Mutating a nanobody against a Hydrogenobacter nucleotidyltransferase domain

The surface covered by this nanobody comprised a helix bearing aromatic and basic side chains, the exposed edge of a neighboring β-strand, and the loops around them. The target was a nucleotidyltransferase domain-containing protein from an unclassified Hydrogenobacter. All structures and outcomes here came from a structural model, so they are plausible predictions that no experiment has verified.

Target sequence: MRAIISCNGAKLIYIRKDELLSFLKDLAESMKSELEGVSEVYLFGSLAKGEERGLSDVDLLVVVREKLDRSNFWKVYREIFNFVADRLKMDFDLVVVEESKKEETLRRLGAYLLISKT

Starting nanobody: EVQLVESGGGLVQPGGSLRLSCAASGFSLDDFRMAWFRQAPGKEREFVAESRFLSQRSYGASVVGRFTMSRDDSKNTVYLQMNSLRAEDTAVYYCAAVDDEGPGHPHDYWGQGTLVTVSS

A model of the two together, with the target as the first chain:
Amino acid sequence: MRAIISCNGAKLIYIRKDELLSFLKDLAESMKSELEGVSEVYLFGSLAKGEERGLSDVDLLVVVREKLDRSNFWKVYREIFNFVADRLKMDFDLVVVEESKKEETLRRLGAYLLISKT
Amino acid sequence: EVQLVESGGGLVQPGGSLRLSCAASGFSLDDFRMAWFRQAPGKEREFVAESRFLSQRSYGASVVGRFTMSRDDSKNTVYLQMNSLRAEDTAVYYCAAVDDEGPGHPHDYWGQGTLVTVSS
């Protein structure tokens, strides 16, 4: 598996779509394995639609088992954000939701792809 | 010495757009995670968006796909582009510079807020 590299934040390295998707699936499984509260990971946006041109942003939705409220949101969110940022060295958009909001969120996103194993 | 000054709020019709600006002084944008929050009357403050350098961003589920956060380091300014506005987006919007622990810490800095009203 090729690493995704962004040198000093100024340079993005092109990789093939199938390599990026394989890496993202591995990232999703590592996330579920290492972050106990993560239940599902979805890709959305242009990569999920197959409409990418050149280098596309990675758009991830992470579903967590805990209900999210003021007391735990930042801890859960930051743990997931940092996990992704440490491993995926490119631009990304991240959304974190609890299971009860998953269906509404997926409807709003339109096209999506479950990338974590069932 | 540290200041965050929001601008760009106003009255807009549903489906419209606004761009909020947050001019920072007294620190570099690279020193903090820059974020937008909003608070509607009678409701708790809600996370809207956060940006880290390298354009690594996060959005609240209610705004994803409609709002885009960006920054201009040469102007020490962050932006929130709000598209497809809805009545439920009516709130005071706050720019914040927050540390890695999240909001509510003594080292957080907040702007005064700018009012966005979405009304027909």

Numbering runs sequentially along each chain and follows no antibody scheme. At the outset, the binder's CDR2 paired with the target strand at F92 and L94, while its framework residues F37 and F47 lay against target W74. Each design was compared with the parent sequence, meaning the best one so far.

1. The first design was L54→I/S58→N/D99→Q/G102→D. In CDR2, L54 had grazed target D91, and S58 had sat against target Y77, F81 and L94, hydrogen bonding to the L94 backbone. In CDR3, D99 had a backbone hydrogen bond to target R78, which G102 just brushed. This binder was predicted to bind far less avidly than the parent. No reliable placement emerged, and the blame could not be assigned to any one mutation.

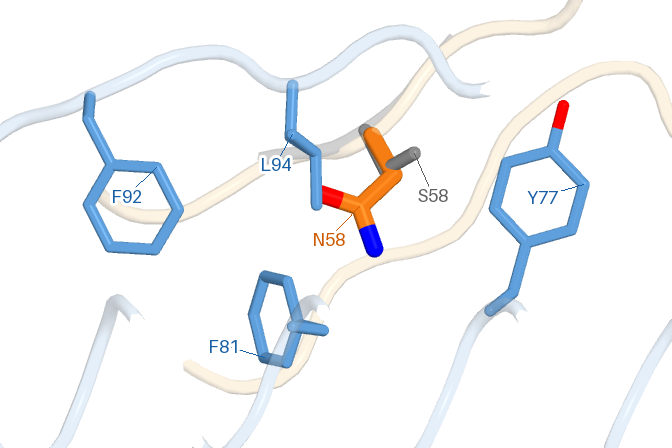
S58→N beside target Y77, F81, F92 and L94, with the old side chain gray, the new one orange and target residues blue. Each close-up shows one of several predicted models, with close polar atoms joined by dashes; the description keeps to bonds found in a majority of the models.

2. S55→G/E101→T changed a CDR2 serine that rested on target D91 and a CDR3 glutamate with no lasting contact. Of parent and variant, the parent was by far the better predicted binder, and the variant had no convincing bound position. Since only the serine had touched the target, it was the likelier loss.

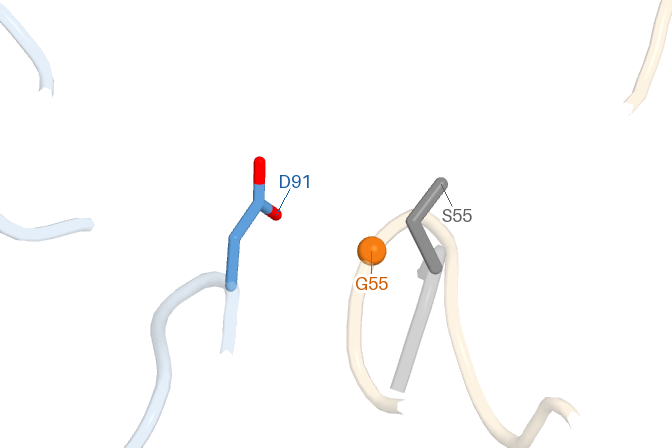
S55→G next to target D91.

3. E50→R replaced a CDR2 glutamate that lay against target Y77, hydrogen bonded to it, and formed a salt bridge with target R78. Predicted binding fell sharply, and the model could not settle on a complex. Reversing the charge probably turned attraction to R78 into repulsion, in a spot already crowded by the binder's R33.

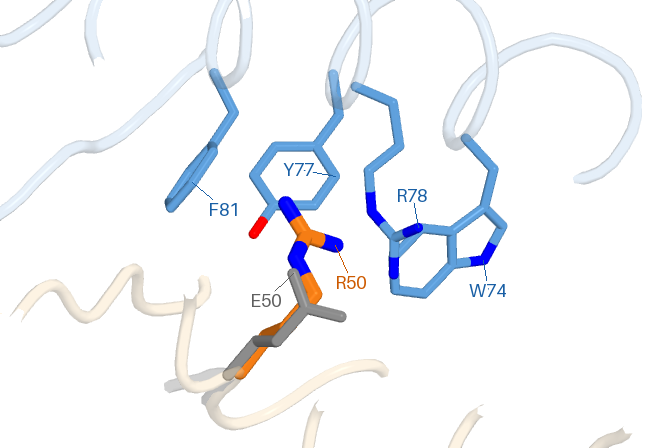
E50→R, overlaid on the parent complex, with target W74, Y77, R78 and F81.

4. S58→L exchanged the small polar residue lying among target Y77, F81 and L94. The predicted change in binding was an increase, and this became the parent sequence. Leucine kept those neighbors but gave up the hydrogen bond to the L94 backbone. Binder F47 gained contact with target Y77 and binder Q56 with target F81, while binder E50 left Y77. Filling this greasy patch was apparently worth more than the lost hydrogen bonds.

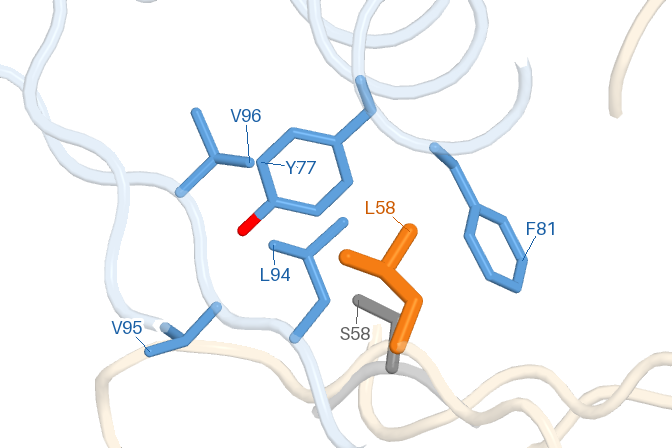
S58→L among target Y77, F81, L94, V95 and V96.

5. S55→G, now on its own, removed the side chain resting on target D91. Once it was introduced, the modelled interaction weakened greatly and no longer had a well-defined geometry. This mutation was therefore damaging by itself. Glycine may have both forfeited the contact and loosened the backbone leading into the strand pairing.

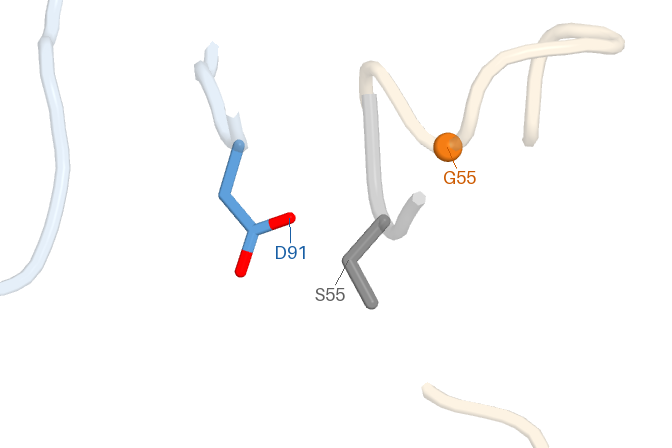
S55→G, superimposed on the parent complex, beside target D91.

6. R57→M/D100→N came next. Binder R57 had paired backbone to backbone with target F92 and L94 and formed salt bridges with target D57 and D93; CDR3's D100 had a backbone hydrogen bond to target R78. The variant was expected to bind much less tightly than the parent, and could not be placed with confidence. Methionine cannot complement the acidic patch, which is a plausible cause, although D100→N was not tested separately.

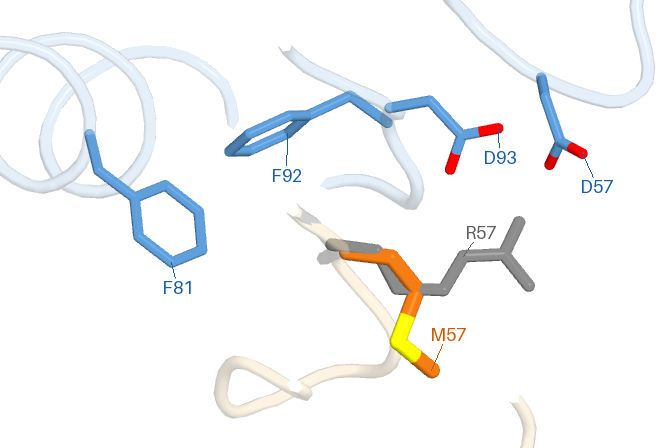
R57→M, laid over the parent complex, with target D57, F81, F92 and D93.

7. P103→V altered a CDR3 proline that leaned on target W74. The comparison strongly favored the parent as the predicted binder, with no dependable docking for the variant. Valine is also nonpolar, so the proline's ring shape or its restraint of the loop may have been what mattered.

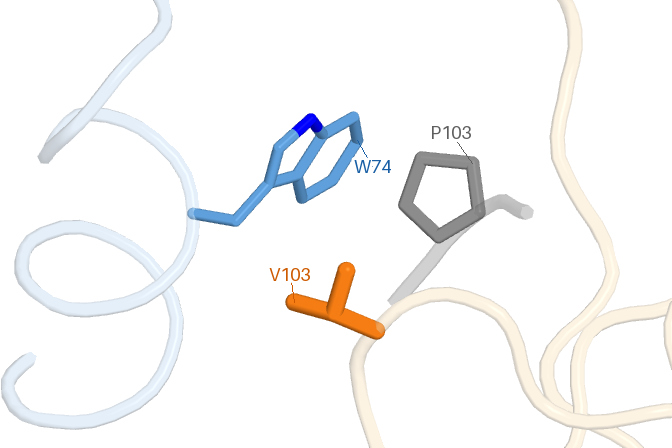
P103→V, overlaid on the parent complex, near target W74.

8. In Q56→K/G104→S, the CDR2 glutamine had lain across target F81, A85 and F92 and hydrogen bonded to the backbone of target L88 and M90; the CDR3 glycine had no regular partner. Predicted binding was about unchanged, and the parent was retained. Lysine kept the packing and bonded to the backbone of target A85 and L88, while S104 skimmed target K75. Binder S55 gained a backbone bond with target F92, but CDR3 lost its D99 and D100 bonds to target R78 and its P103 contact with target W74. Gains and losses may have cancelled.

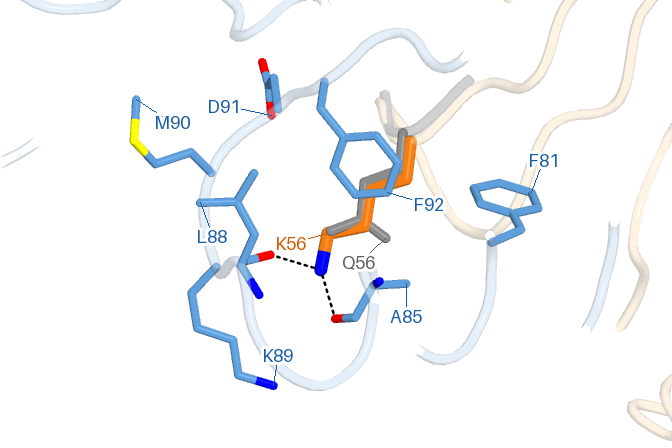
Q56→K with target F81, A85, F92 and the L88–D91 loop.

9. L54→W/Y59→R changed two CDR2 residues. L54 had lightly touched target M90 and D91, while Y59 lay on target D93 and paired with the backbone of target L94. The predicted effect on binding was a large decrease, without a credible complex. Arginine might have seemed suited to D93, but either the loss of the tyrosine ring or the bulk of tryptophan could have disturbed the strand pairing.

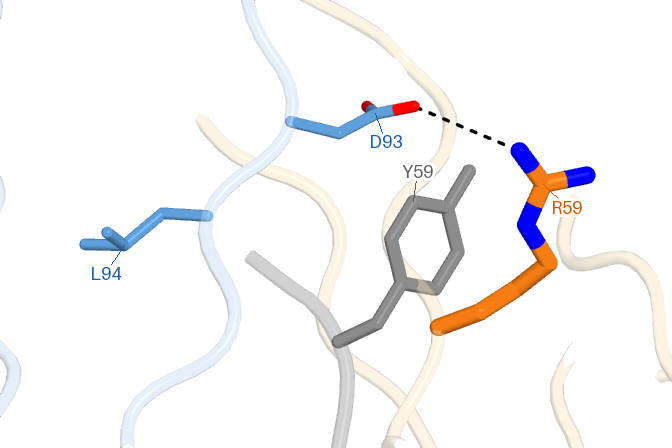
Y59→R beside target D93 and L94.

10. Q56→K/H107→Y replaced the glutamine on target F81, A85 and F92 again, along with a CDR3 histidine that had no persistent contact. With these mutations the modelled interaction strengthened, giving a new parent sequence. K56 kept the packing without the glutamine's hydrogen bonds, and Y107 just reached target R78. The gain at binder S55 and the CDR3 losses matched design 8. That comparison pointed toward Y107, or the retention of G104, but the contacts did not explain the improvement.

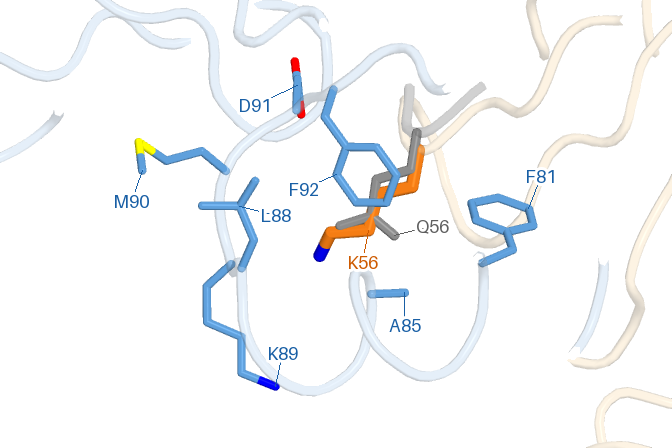
Q56→K against target F81, A85, F92 and residues L88–D91.

11. R52→L/S55→G altered two CDR2 positions. R52 had rested on target F81 and hydrogen bonded to target N82. S55 by now touched target D91 and bonded to the backbone of target G9 and F92. This binder was predicted to hold the target far less well than the parent, and its position was uncertain. Glycine at 55 had been damaging alone, so the result said little about leucine at 52.

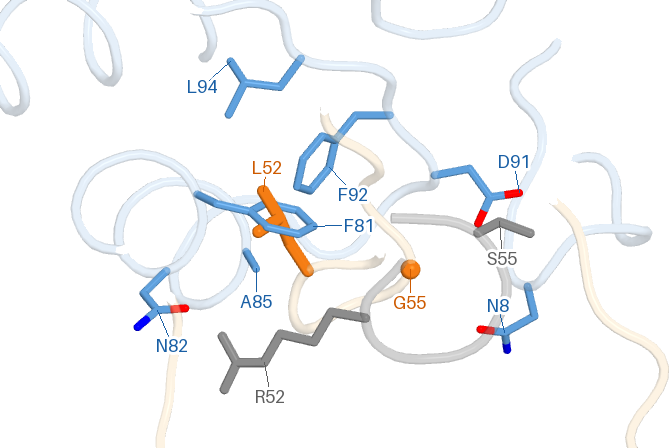
R52→L/S55→G, superimposed on the parent complex, with target N8, F81, N82, A85, D91, F92 and L94.

12. R52→P/L54→I/R57→K/L58→Y rewrote much of CDR2. The old residues had contacted, respectively, target F81 and N82; N8; F92, D93 and L94; and Y77, F81 and L94. Between the two sequences, the parent was much the stronger predicted binder, and the variant found no trustworthy fit. Proline could have distorted the backbone, or tyrosine overfilled the leucine's site, but neither was isolated.

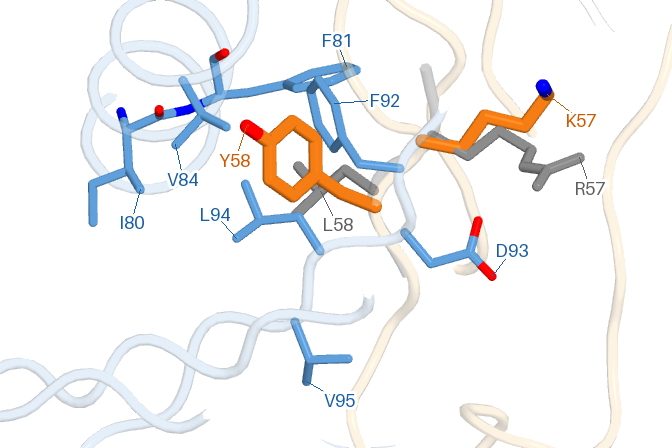
L58→Y and R57→K, laid over the parent complex, with target I80, F81, V84 and F92–V95.

13. D31→G/R52→L/L54→I/H105→Y spanned all three CDRs. D31 had no steady partner, R52 met target F81 and N82, L54 lay on target N8, and H105 had a backbone hydrogen bond to target R78. Predicted binding improved, and all four mutations were carried forward. G31 remained out of contact, L52 kept F81 but lost N82, and I54 only grazed target N8 and G9. Y105 settled on target W74 and hydrogen bonded to the backbone of target W74 and K75, and binder S55 gained a hydrogen bond to target D91. The tyrosine's ring and hydroxyl offered an attractive explanation, though the credit belonged to the set.

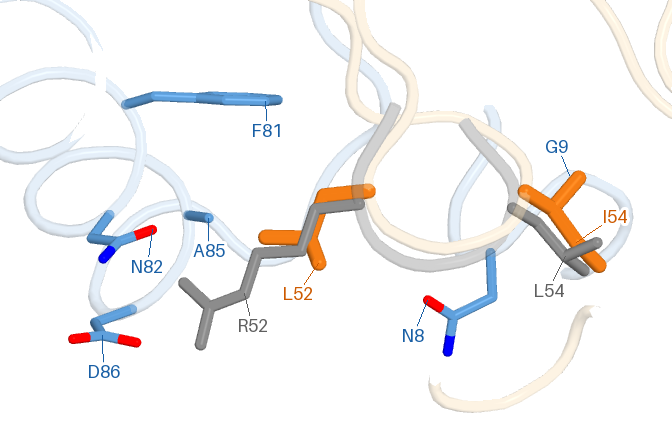
R52→L and L54→I with target N8, G9, F81, N82, A85 and D86.

14. I54→V shortened the side chain brushing target N8 and G9. Essentially no change in binding was predicted, so the parent stayed. Valine made the same glancing contacts, suggesting that isoleucine's extra carbon contributed little at this rim of the interface.

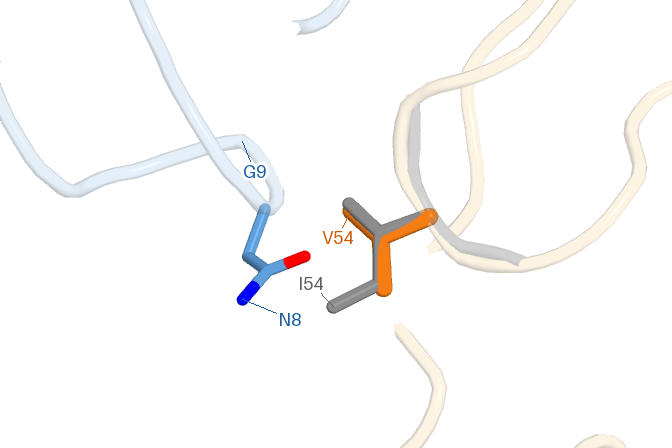
I54→V near target N8 and G9.

15. L52→V trimmed the residue lying on target F81. After this mutation the modelled interaction weakened substantially. Valine still touched F81, and binder F47 picked up target F73, but binder E50 lost F81 and binder Y105 lost its bond to the target K75 backbone. Leucine and arginine both reach farther than valine, whose short, β-branched side chain may have seated the binder less snugly.

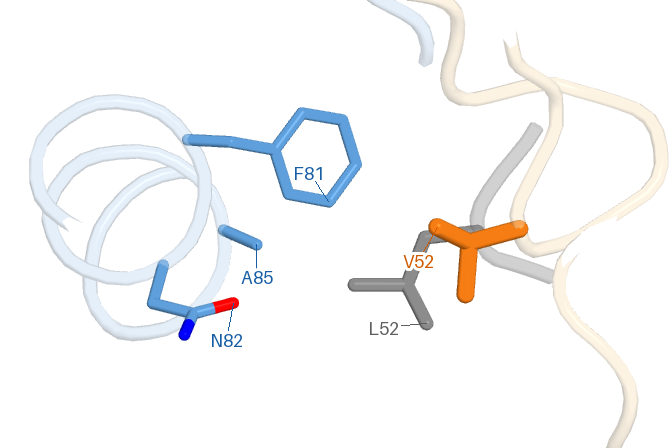
L52→V with target F81, N82 and A85.

16. L58→I/Y107→R changed the leucine among target Y77, F81 and L94 and the tyrosine that now lay on target W74. The variant was expected to bind far more weakly than the parent, and no clear binding mode emerged. Isoleucine's branching may have fitted poorly, or arginine may have been repelled by the basic helix; this design could not distinguish them.

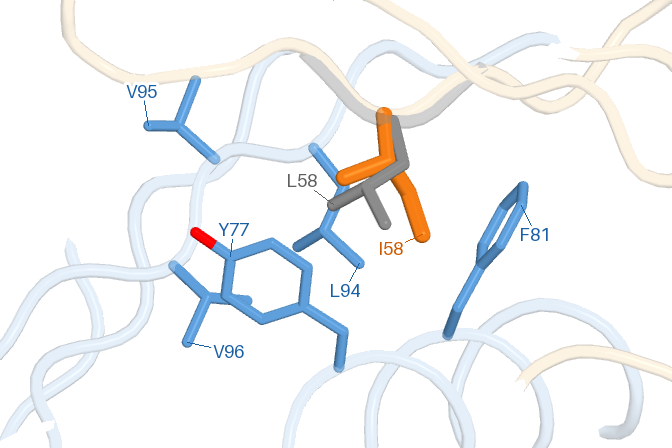
L58→I, overlaid on the parent complex, among target Y77, F81, L94, V95 and V96.

17. In R33→N/S55→R/Y105→F/Y107→F, CDR1's R33 had lain against target R78, despite their like charges, and hydrogen bonded to target N82. S55 had engaged target D91 and F92, and both tyrosines had rested on target W74, with Y105 also bonding to the helix backbone. The parent was the better predicted binder by a wide margin. N33 and F107 made no lasting contacts, and F105 kept W74 but lost its hydrogen bonds. R55 formed a salt bridge with target D91 but lost the F92 pairing, while binder E50 lost its salt bridge to target R78 and binder R66 came near the like-charged target R108. The new ion pair apparently could not offset such scattered losses.

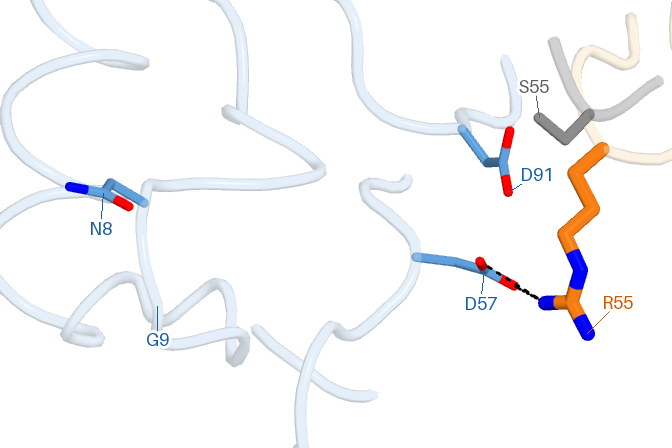
S55→R with target N8, G9, D57 and D91.

The best sequence overall was design 13, carrying D31→G/R52→L/L54→I/Q56→K/S58→L/H105→Y/H107→Y. It was predicted to bind far better than the starting nanobody, with a confidently modelled interface.

Final nanobody: EVQLVESGGGLVQPGGSLRLSCAASGFSLDGFRMAWFRQAPGKEREFVAESLFISKRLYGASVVGRFTMSRDDSKNTVYLQMNSLRAEDTAVYYCAAVDDEGPGYPYDYWGQGTLVTVSS

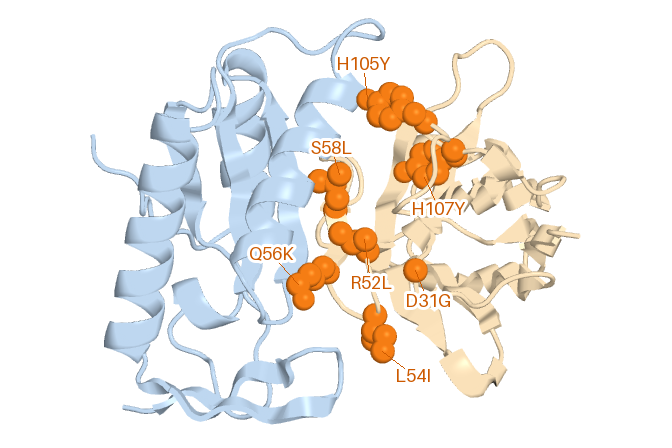
The final complex, with the target pale blue, the binder pale orange and the mutated side chains as orange spheres.

The predictions favored a binder whose CDR2 paired with the target strand at F92 and L94 through positions 55, 57 and 59. Serine suited 55, arginine at 57 complemented target D57 and D93, and tyrosine at 59 lay over D93. Target Y77, F81 and L94 were best met by leucine at 58, the only mutation shown to help by itself. Leucine at 52 and lysine at 56 also covered target F81, while glutamate at 50 answered target R78. Target W74 was surrounded by rings: binder F37, F47, Y105, P106 and Y107. Position 54 accepted isoleucine or valine.

The clearest things to avoid were glycine at 55, arginine at 50, valine at 52 and, at least while P103 touched target W74, valine at 103. Designs that replaced R57, Y59, L58 or the CDR3 tyrosines also fared badly in the predictions, though always alongside other mutations.